# Designing a minibinder against a MaoC-like domain

The target is a bacterial MaoC-like domain-containing protein.

Target sequence: MTAETLAVGSQLPEHRFGPIDAAAVRCYAEASGDANPIHVDAGAAKAIGLDGPIVQGMLLMGLVDSALAAWLPQARCDKLSSRFALPVAVGSPVTVAARVVRLDSPEGRRRVTLRIFVRDGADKVVALAEAVLTG

Starting binder: MEIQVRFKGKLFIFNAPEAKSEKALEREAKRAARQAKKLLEENGEKVKDDDVFHVQLFSDDGVYGYMFRARSVGLQ

Predicted starting complex, target first:
Amino acid sequence: MTAETLAVGSQLPEHRFGPIDAAAVRCYAEASGDANPIHVDAGAAKAIGLDGPIVQGMLLMGLVDSALAAWLPQARCDKLSSRFALPVAVGSPVTVAARVVRLDSPEGRRRVTLRIFVRDGADKVVALAEAVLTG
Amino acid sequence: MEIQVRFKGKLFIFNAPEAKSEKALEREAKRAARQAKKLLEENGEKVKDDDVFHVQLFSDDGVYGYMFRARSVGLQ
Repeated sequence: MTAETLAVGSQLPEHRFGPIDAAAVRCYAEASGDANPIHVDAGAAKAIGLDGPIVQGMLLMGLVDSALAAWLPQARCDKLSSRFALPVAVGSPVTVAARVVRLDSPEGRRRVTLRIFVRDGADKVVALAEAVLTG
Repeated sequence: MEIQVRFKGKLFIFNAPEAKSEKALEREAKRAARQAKKLLEENGEKVKDDDVFHVQLFSDDGVYGYMFRARSVGLQ
């Protein structure tokens, strides 16, 4: 789908990301400086009531950003925001889907607003995001 | 509300009153990113316009995340 064919209500192609394994979570922790042990240590996660380690919320934001680049490669993302509704277990696959909810052209430059749903392997919505893209 | 700002592997932690709306959440997120940018620059770090700030807000009603380009951090 190109930027020229978008309309309000358009559904963008779903992006599936394979199981987010412990190696990916550790790599992100090292790159980001996120030292919170609930992402890499089962004991730490269980101590706060989780079944095991969970994926970083900002790792999920990175996957959303990758989907945005695939959907609208020529657009610039001005804002990406998210509410993290449910934890995502390490080892879960994730899908990212979006719908166009606003399309306008302030000052002659096209601006697209997307509503984004991130789902886990059980098809539960784990994050609700919004992106504003220009171009 | 605790706000964590990450920039190129560095972490900044701020506190703010609980936000009552999405607009207030975004305002607090941008304010925290601006504070982090100021601290980075005071320490001699270069912050380029296309560099990205990652912001998490840990609110009573949920966890929120934002990604801002540095050029947009000074905008209201």

All structures and binding effects here are computed rather than measured, so they may be mistaken.

## Near target S81 and D65

The first variant changes binder Y to W at position 66, and predicted affinity rises. Both rings pack against target S81 from the binder's fourth strand. The larger indole may cover that surface better, though the contacts show no clear difference. This variant becomes the parent sequence.

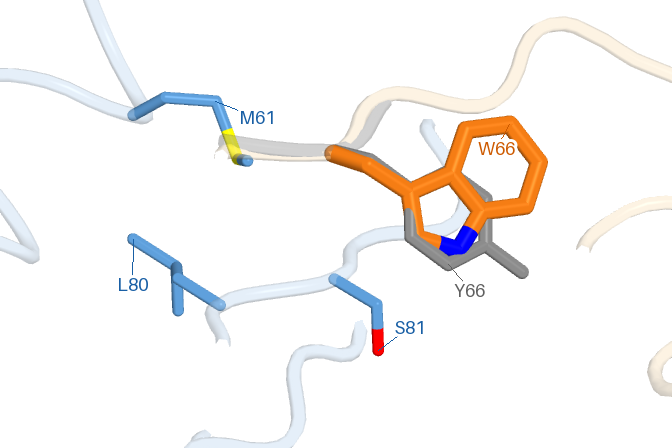
Y to W at position 66 beside target M61, L80 and S81, with the old side chain gray, the new one orange and target residues blue. The close-ups each come from a single predicted structure, whose polar contacts are dashed; the discussion ignores those that don't recur across predictions.

Changing V to K at position 52, in the third strand, leaves predicted affinity about level. The valine has no stable contact, while the lysine forms a salt bridge with target D65. Meanwhile binder M67 shifts from target M61 and L80 to C77 and K79, which may offset the new charge pair. V52 stays.

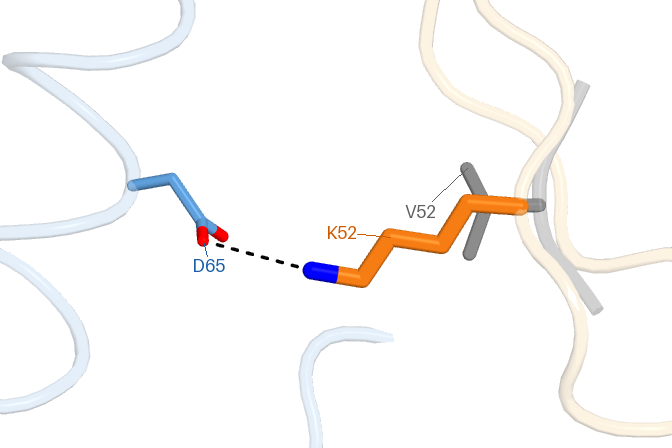
V to K at position 52, with target D65.

M to L at position 67, in the fourth strand, is predicted to be tolerated. Leucine preserves the packing on target M61 and L80 and the backbone hydrogen bond to L80. It also touches target D65, while binder F68 loses contact with target K79. With no net gain, M67 remains.

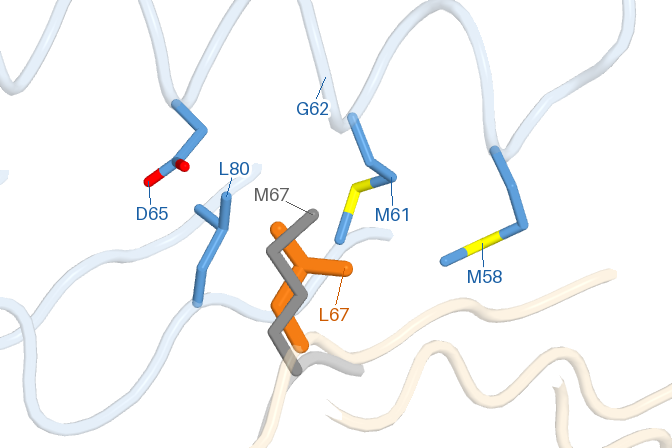
M to L at position 67, with target M58, M61, G62, D65 and L80.

## The patch around target M58

A variant combining H to G at position 54 with Q to M at position 56 comes out ahead in the prediction. In this third-strand pair, H54 lies against target M58, while Q56 only grazes G57 and M58. Afterwards G54 hardly reaches the target, but M56 packs against G57, M58 and F84, and binder M67 also reaches M58. A flexible nonpolar chain plausibly suits this greasy patch, and removing the histidine may make room. Neither change is tested alone, and both enter the parent sequence.

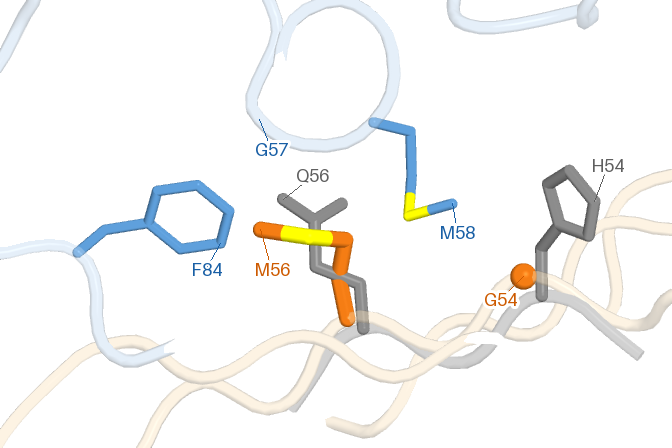
H to G at position 54 and Q to M at position 56, with target G57, M58 and F84.

With M to P at position 56 and M to L at position 67, predicted affinity falls sharply. In the parent sequence, both methionines pack into the patch around target M58. The variant has no reliable docked structure, so its contacts are unknown. Proline lacks a backbone NH and may disrupt the binder's sheet. The pair is dropped.

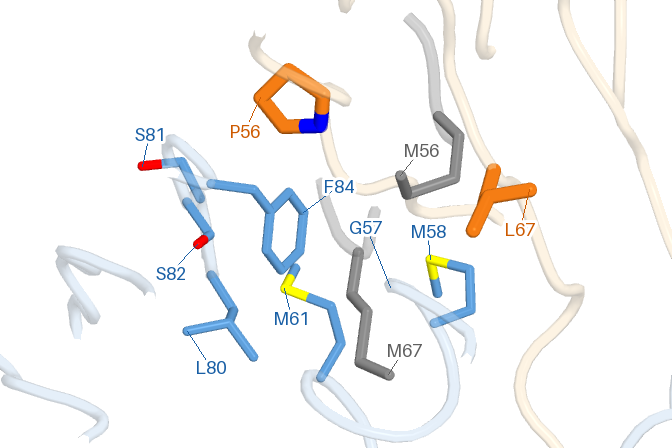
M to P at position 56 and M to L at position 67, overlaid on the parent's pose, with target G57, M58, M61, L80, S81, S82 and F84.

On its own, M to L at position 67 makes little difference to the prediction. Leucine gives up target M58 but holds M61, D65 and L80, along with the backbone bond. This points to proline as the likely cause of the preceding loss. The parent sequence keeps M67.

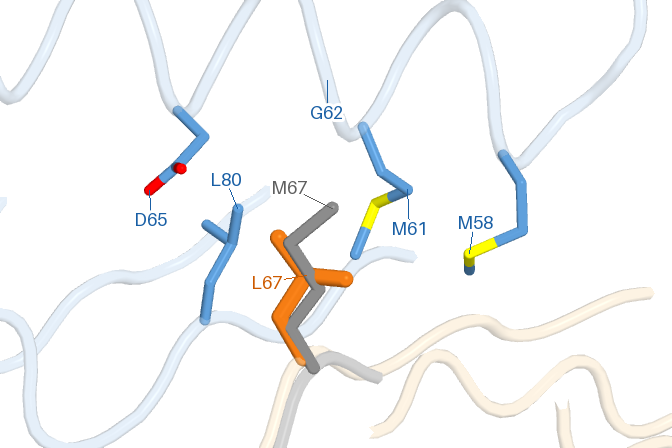
M to L at position 67, with target M58, M61, G62, D65 and L80.

Pairing G to I at position 54 with M to F at position 56 is predicted to be severely damaging. I54 now packs on target M58, and F56 adds M61 to the methionine's contacts. However, binder R6 loses its salt bridge and packing with target D34 and moves against M58, which binder M67 no longer touches. The added bulk probably crowds the patch, though the effects of the two changes cannot be separated. Neither is kept.

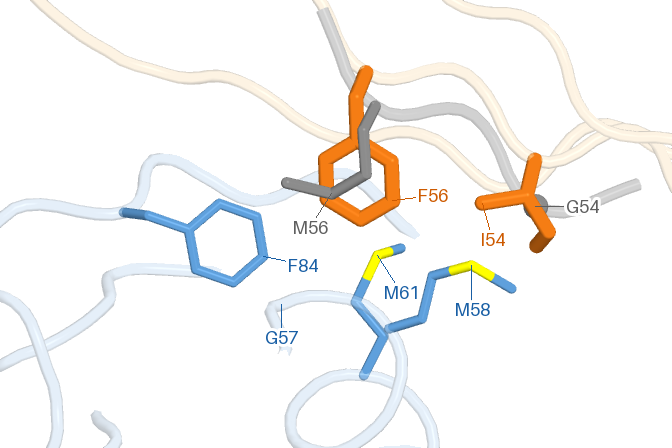
G to I at position 54 and M to F at position 56, with target G57, M58, M61 and F84.

## Along the target strand from K79 to F84, and nearby loops

For A to K at position 70, predicted affinity is essentially unchanged. Neither side chain makes a lasting target contact from this binder loop, so the added charge appears to have no partner. A70 stays.

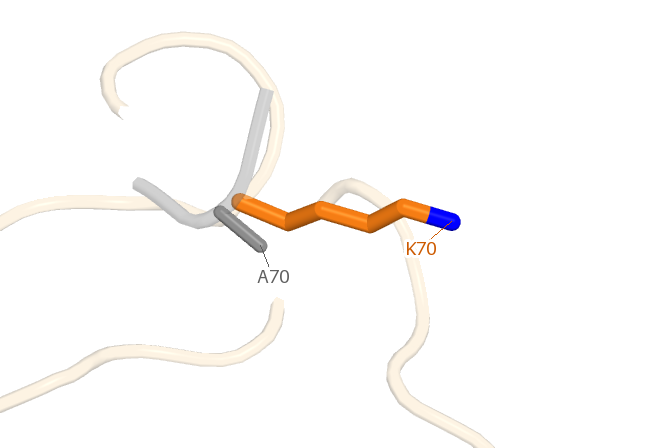
A to K at position 70, with no target residue near enough to draw.

V to I at position 55 together with Y to L at position 64 is predicted to be tolerated. Either third-strand residue at 55 merely brushes target M58. At 64, in the fourth strand, leucine keeps the packing on target R83 but cannot make the tyrosine's hydrogen bond. Binder E22 gains a salt bridge to R83 and binder F68 packs on target K79, perhaps compensating. The parent sequence is unchanged.

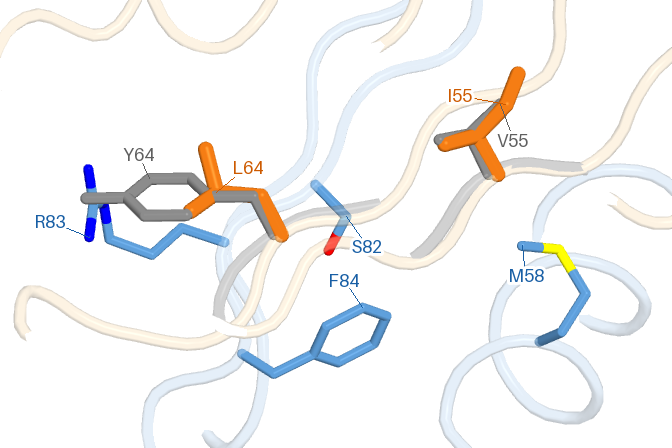
V to I at position 55 and Y to L at position 64, with target M58, S82, R83 and F84.

The variant with Y to T at position 64 comes out behind in the prediction. Threonine only skims target S82, R83 and F84, losing both the hydrogen bond and the packing on R83. Binder R71 gains contact with target R76, but that does not appear to compensate. Alongside the leucine result, this suggests that position 64 needs enough length to lie against the arginine. Y64 is retained.

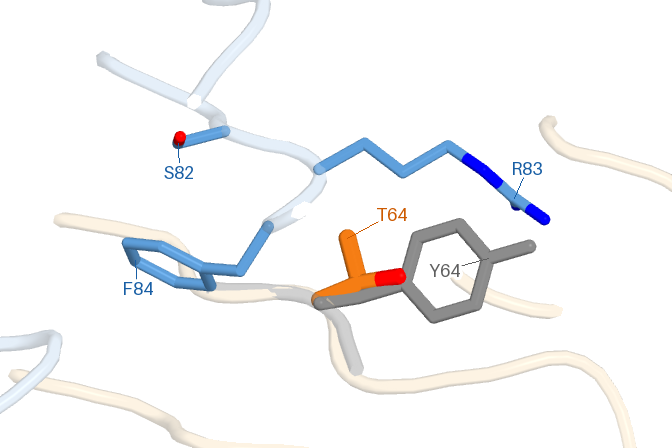
Y to T at position 64, with target S82, R83 and F84.

Predicted affinity is higher with E to D at position 26, in the binder's first helix. Both acids form a salt bridge with target K79. With aspartate, binder W66 and F68 also pack on K79, and binder R69 pairs with target D65. The shorter acid may hold the lysine where the rings can flank it. D26 joins the parent sequence.

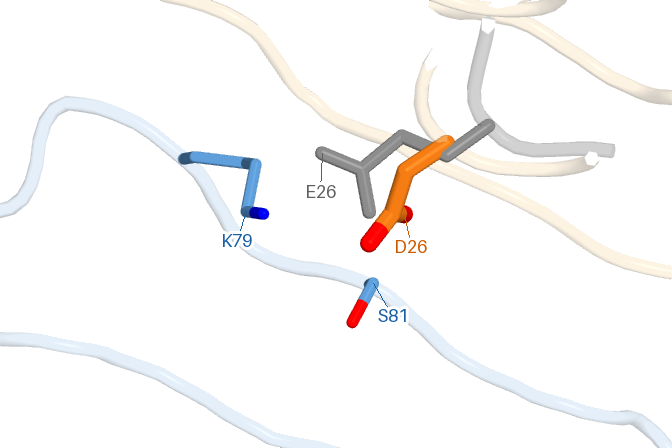
E to D at position 26, with target K79 and S81.

V to M at position 63 sends predicted affinity far lower. In the fourth strand, valine packs on target F84 and hydrogen bonds with it backbone to backbone. The methionine variant cannot be placed on the target with confidence. Its longer chain may not fit, but there are no contacts to confirm this. V63 stays.

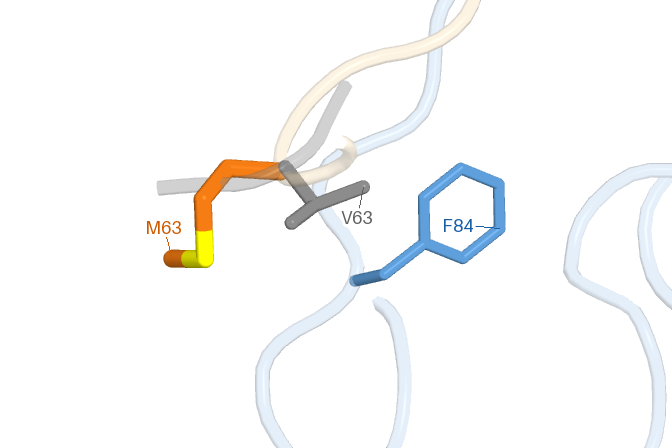
V to M at position 63, with target F84.

Predicted affinity falls when W to Y at position 66 is combined with R to F at position 71. Tyrosine keeps target S81 but loses K79. In the loop, F71 still touches target R76 but loses the arginine's packing and salt bridge with D78. Binder F68 also leaves K79, and binder R69 loses its packing and backbone bond with D78. Either change could contribute, and neither is carried forward.

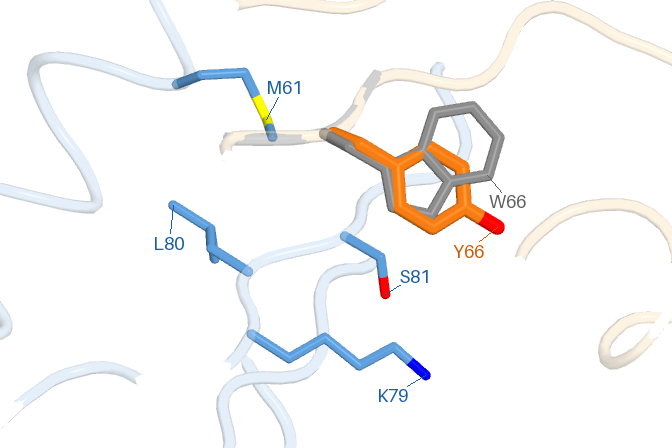
W to Y at position 66, with target M61, K79, L80 and S81.

## The ends of the paired strand

V to D at position 63 comes out about even in the prediction. Aspartate retains both the backbone bond and the packing with target F84. Since a short acid is accepted where methionine is not, size may matter more here than polarity. The parent sequence keeps valine.

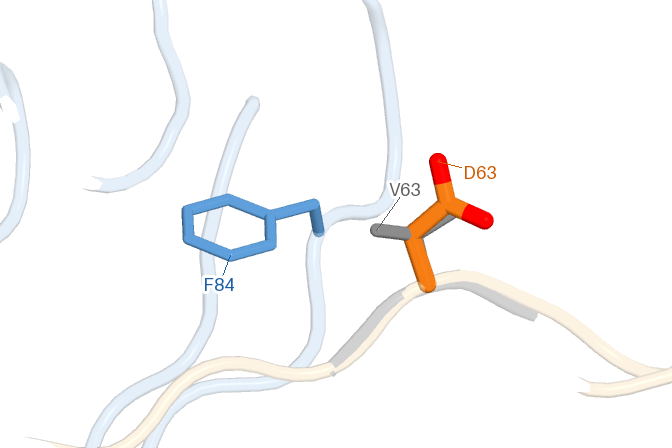
V to D at position 63, with target F84.

By itself, R to F at position 71 is predicted to be damaging. It removes a positive charge near target R76, but also the salt bridge to D78. Binder R69 again loses its hold on D78, and W66 loses target K79. The arginine seems to secure this end of the strand pairing, and its loss could account for the earlier double change as well. R71 stays.

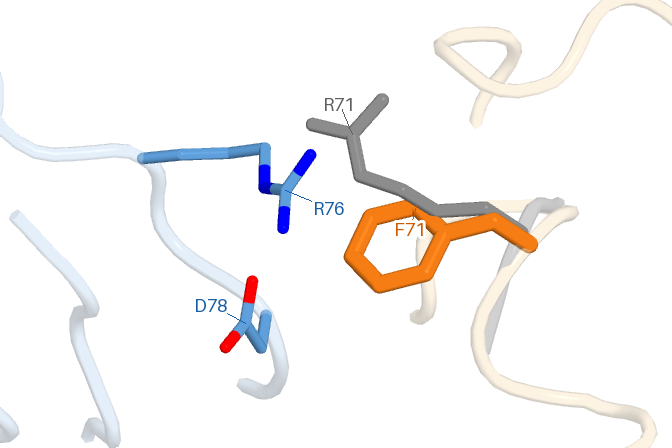
R to F at position 71, with target R76 and D78.

With G to Y at position 62, predicted affinity holds steady. Glycine, at the start of the fourth strand, has no persistent contact, whereas tyrosine packs on target R83. The contacts do not explain why this brings no gain, and the change is not kept.

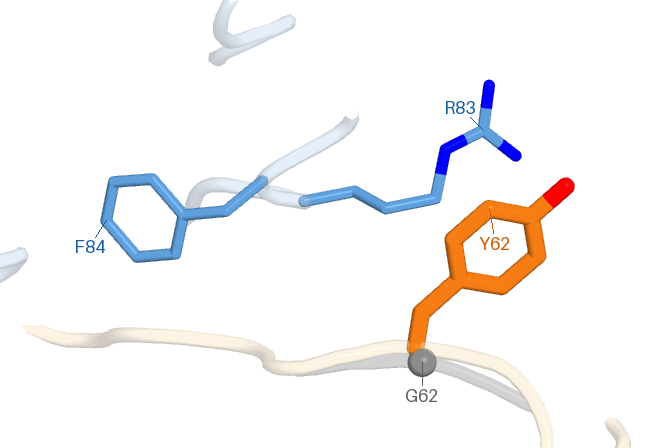
G to Y at position 62, with target R83 and F84.

## What the target favors

The best design carries E to D at position 26, H to G at position 54, Q to M at position 56 and Y to W at position 66. Its predicted affinity is much higher than that of the starting binder, and its interface is modelled with confidence.

Final binder: MEIQVRFKGKLFIFNAPEAKSEKALDREAKRAARQAKKLLEENGEKVKDDDVFGVMLFSDDGVYGWMFRARSVGLQ

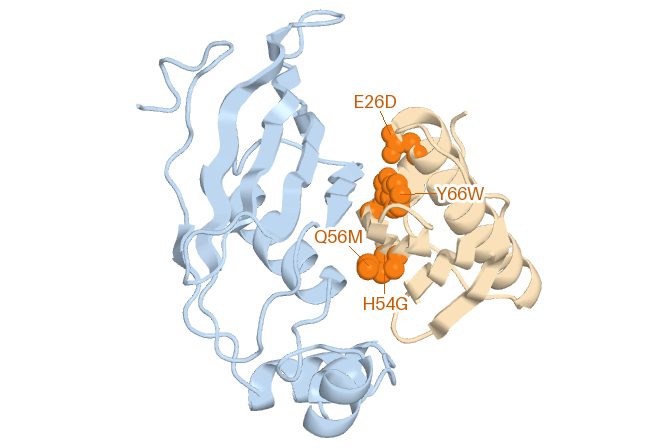
The final complex, with the target pale blue, the binder pale orange and side chains that differ from the start as orange spheres.

The predictions favor a binder strand paired with the target's, with binder positions 63, 65, 67 and 69 bonding through the backbone to target F84, S82, L80 and D78. Along it, they favor a short side chain at 63, one long enough to pack on target R83 at 64, tryptophan at 66, and methionine or leucine at 67. Over the target M58 patch, the preferred pair is methionine at 56 with glycine at 54.

Charge pairs surround this core: binder D26 with target K79, R6 with target D34, R69 with target D65, and R71 with target D78. The predictions argue against proline at 56, bulky residues at 54 and 56 together, methionine at 63, threonine at 64 and phenylalanine at 71. Extra contacts from positions 52 and 62 bring no predicted benefit.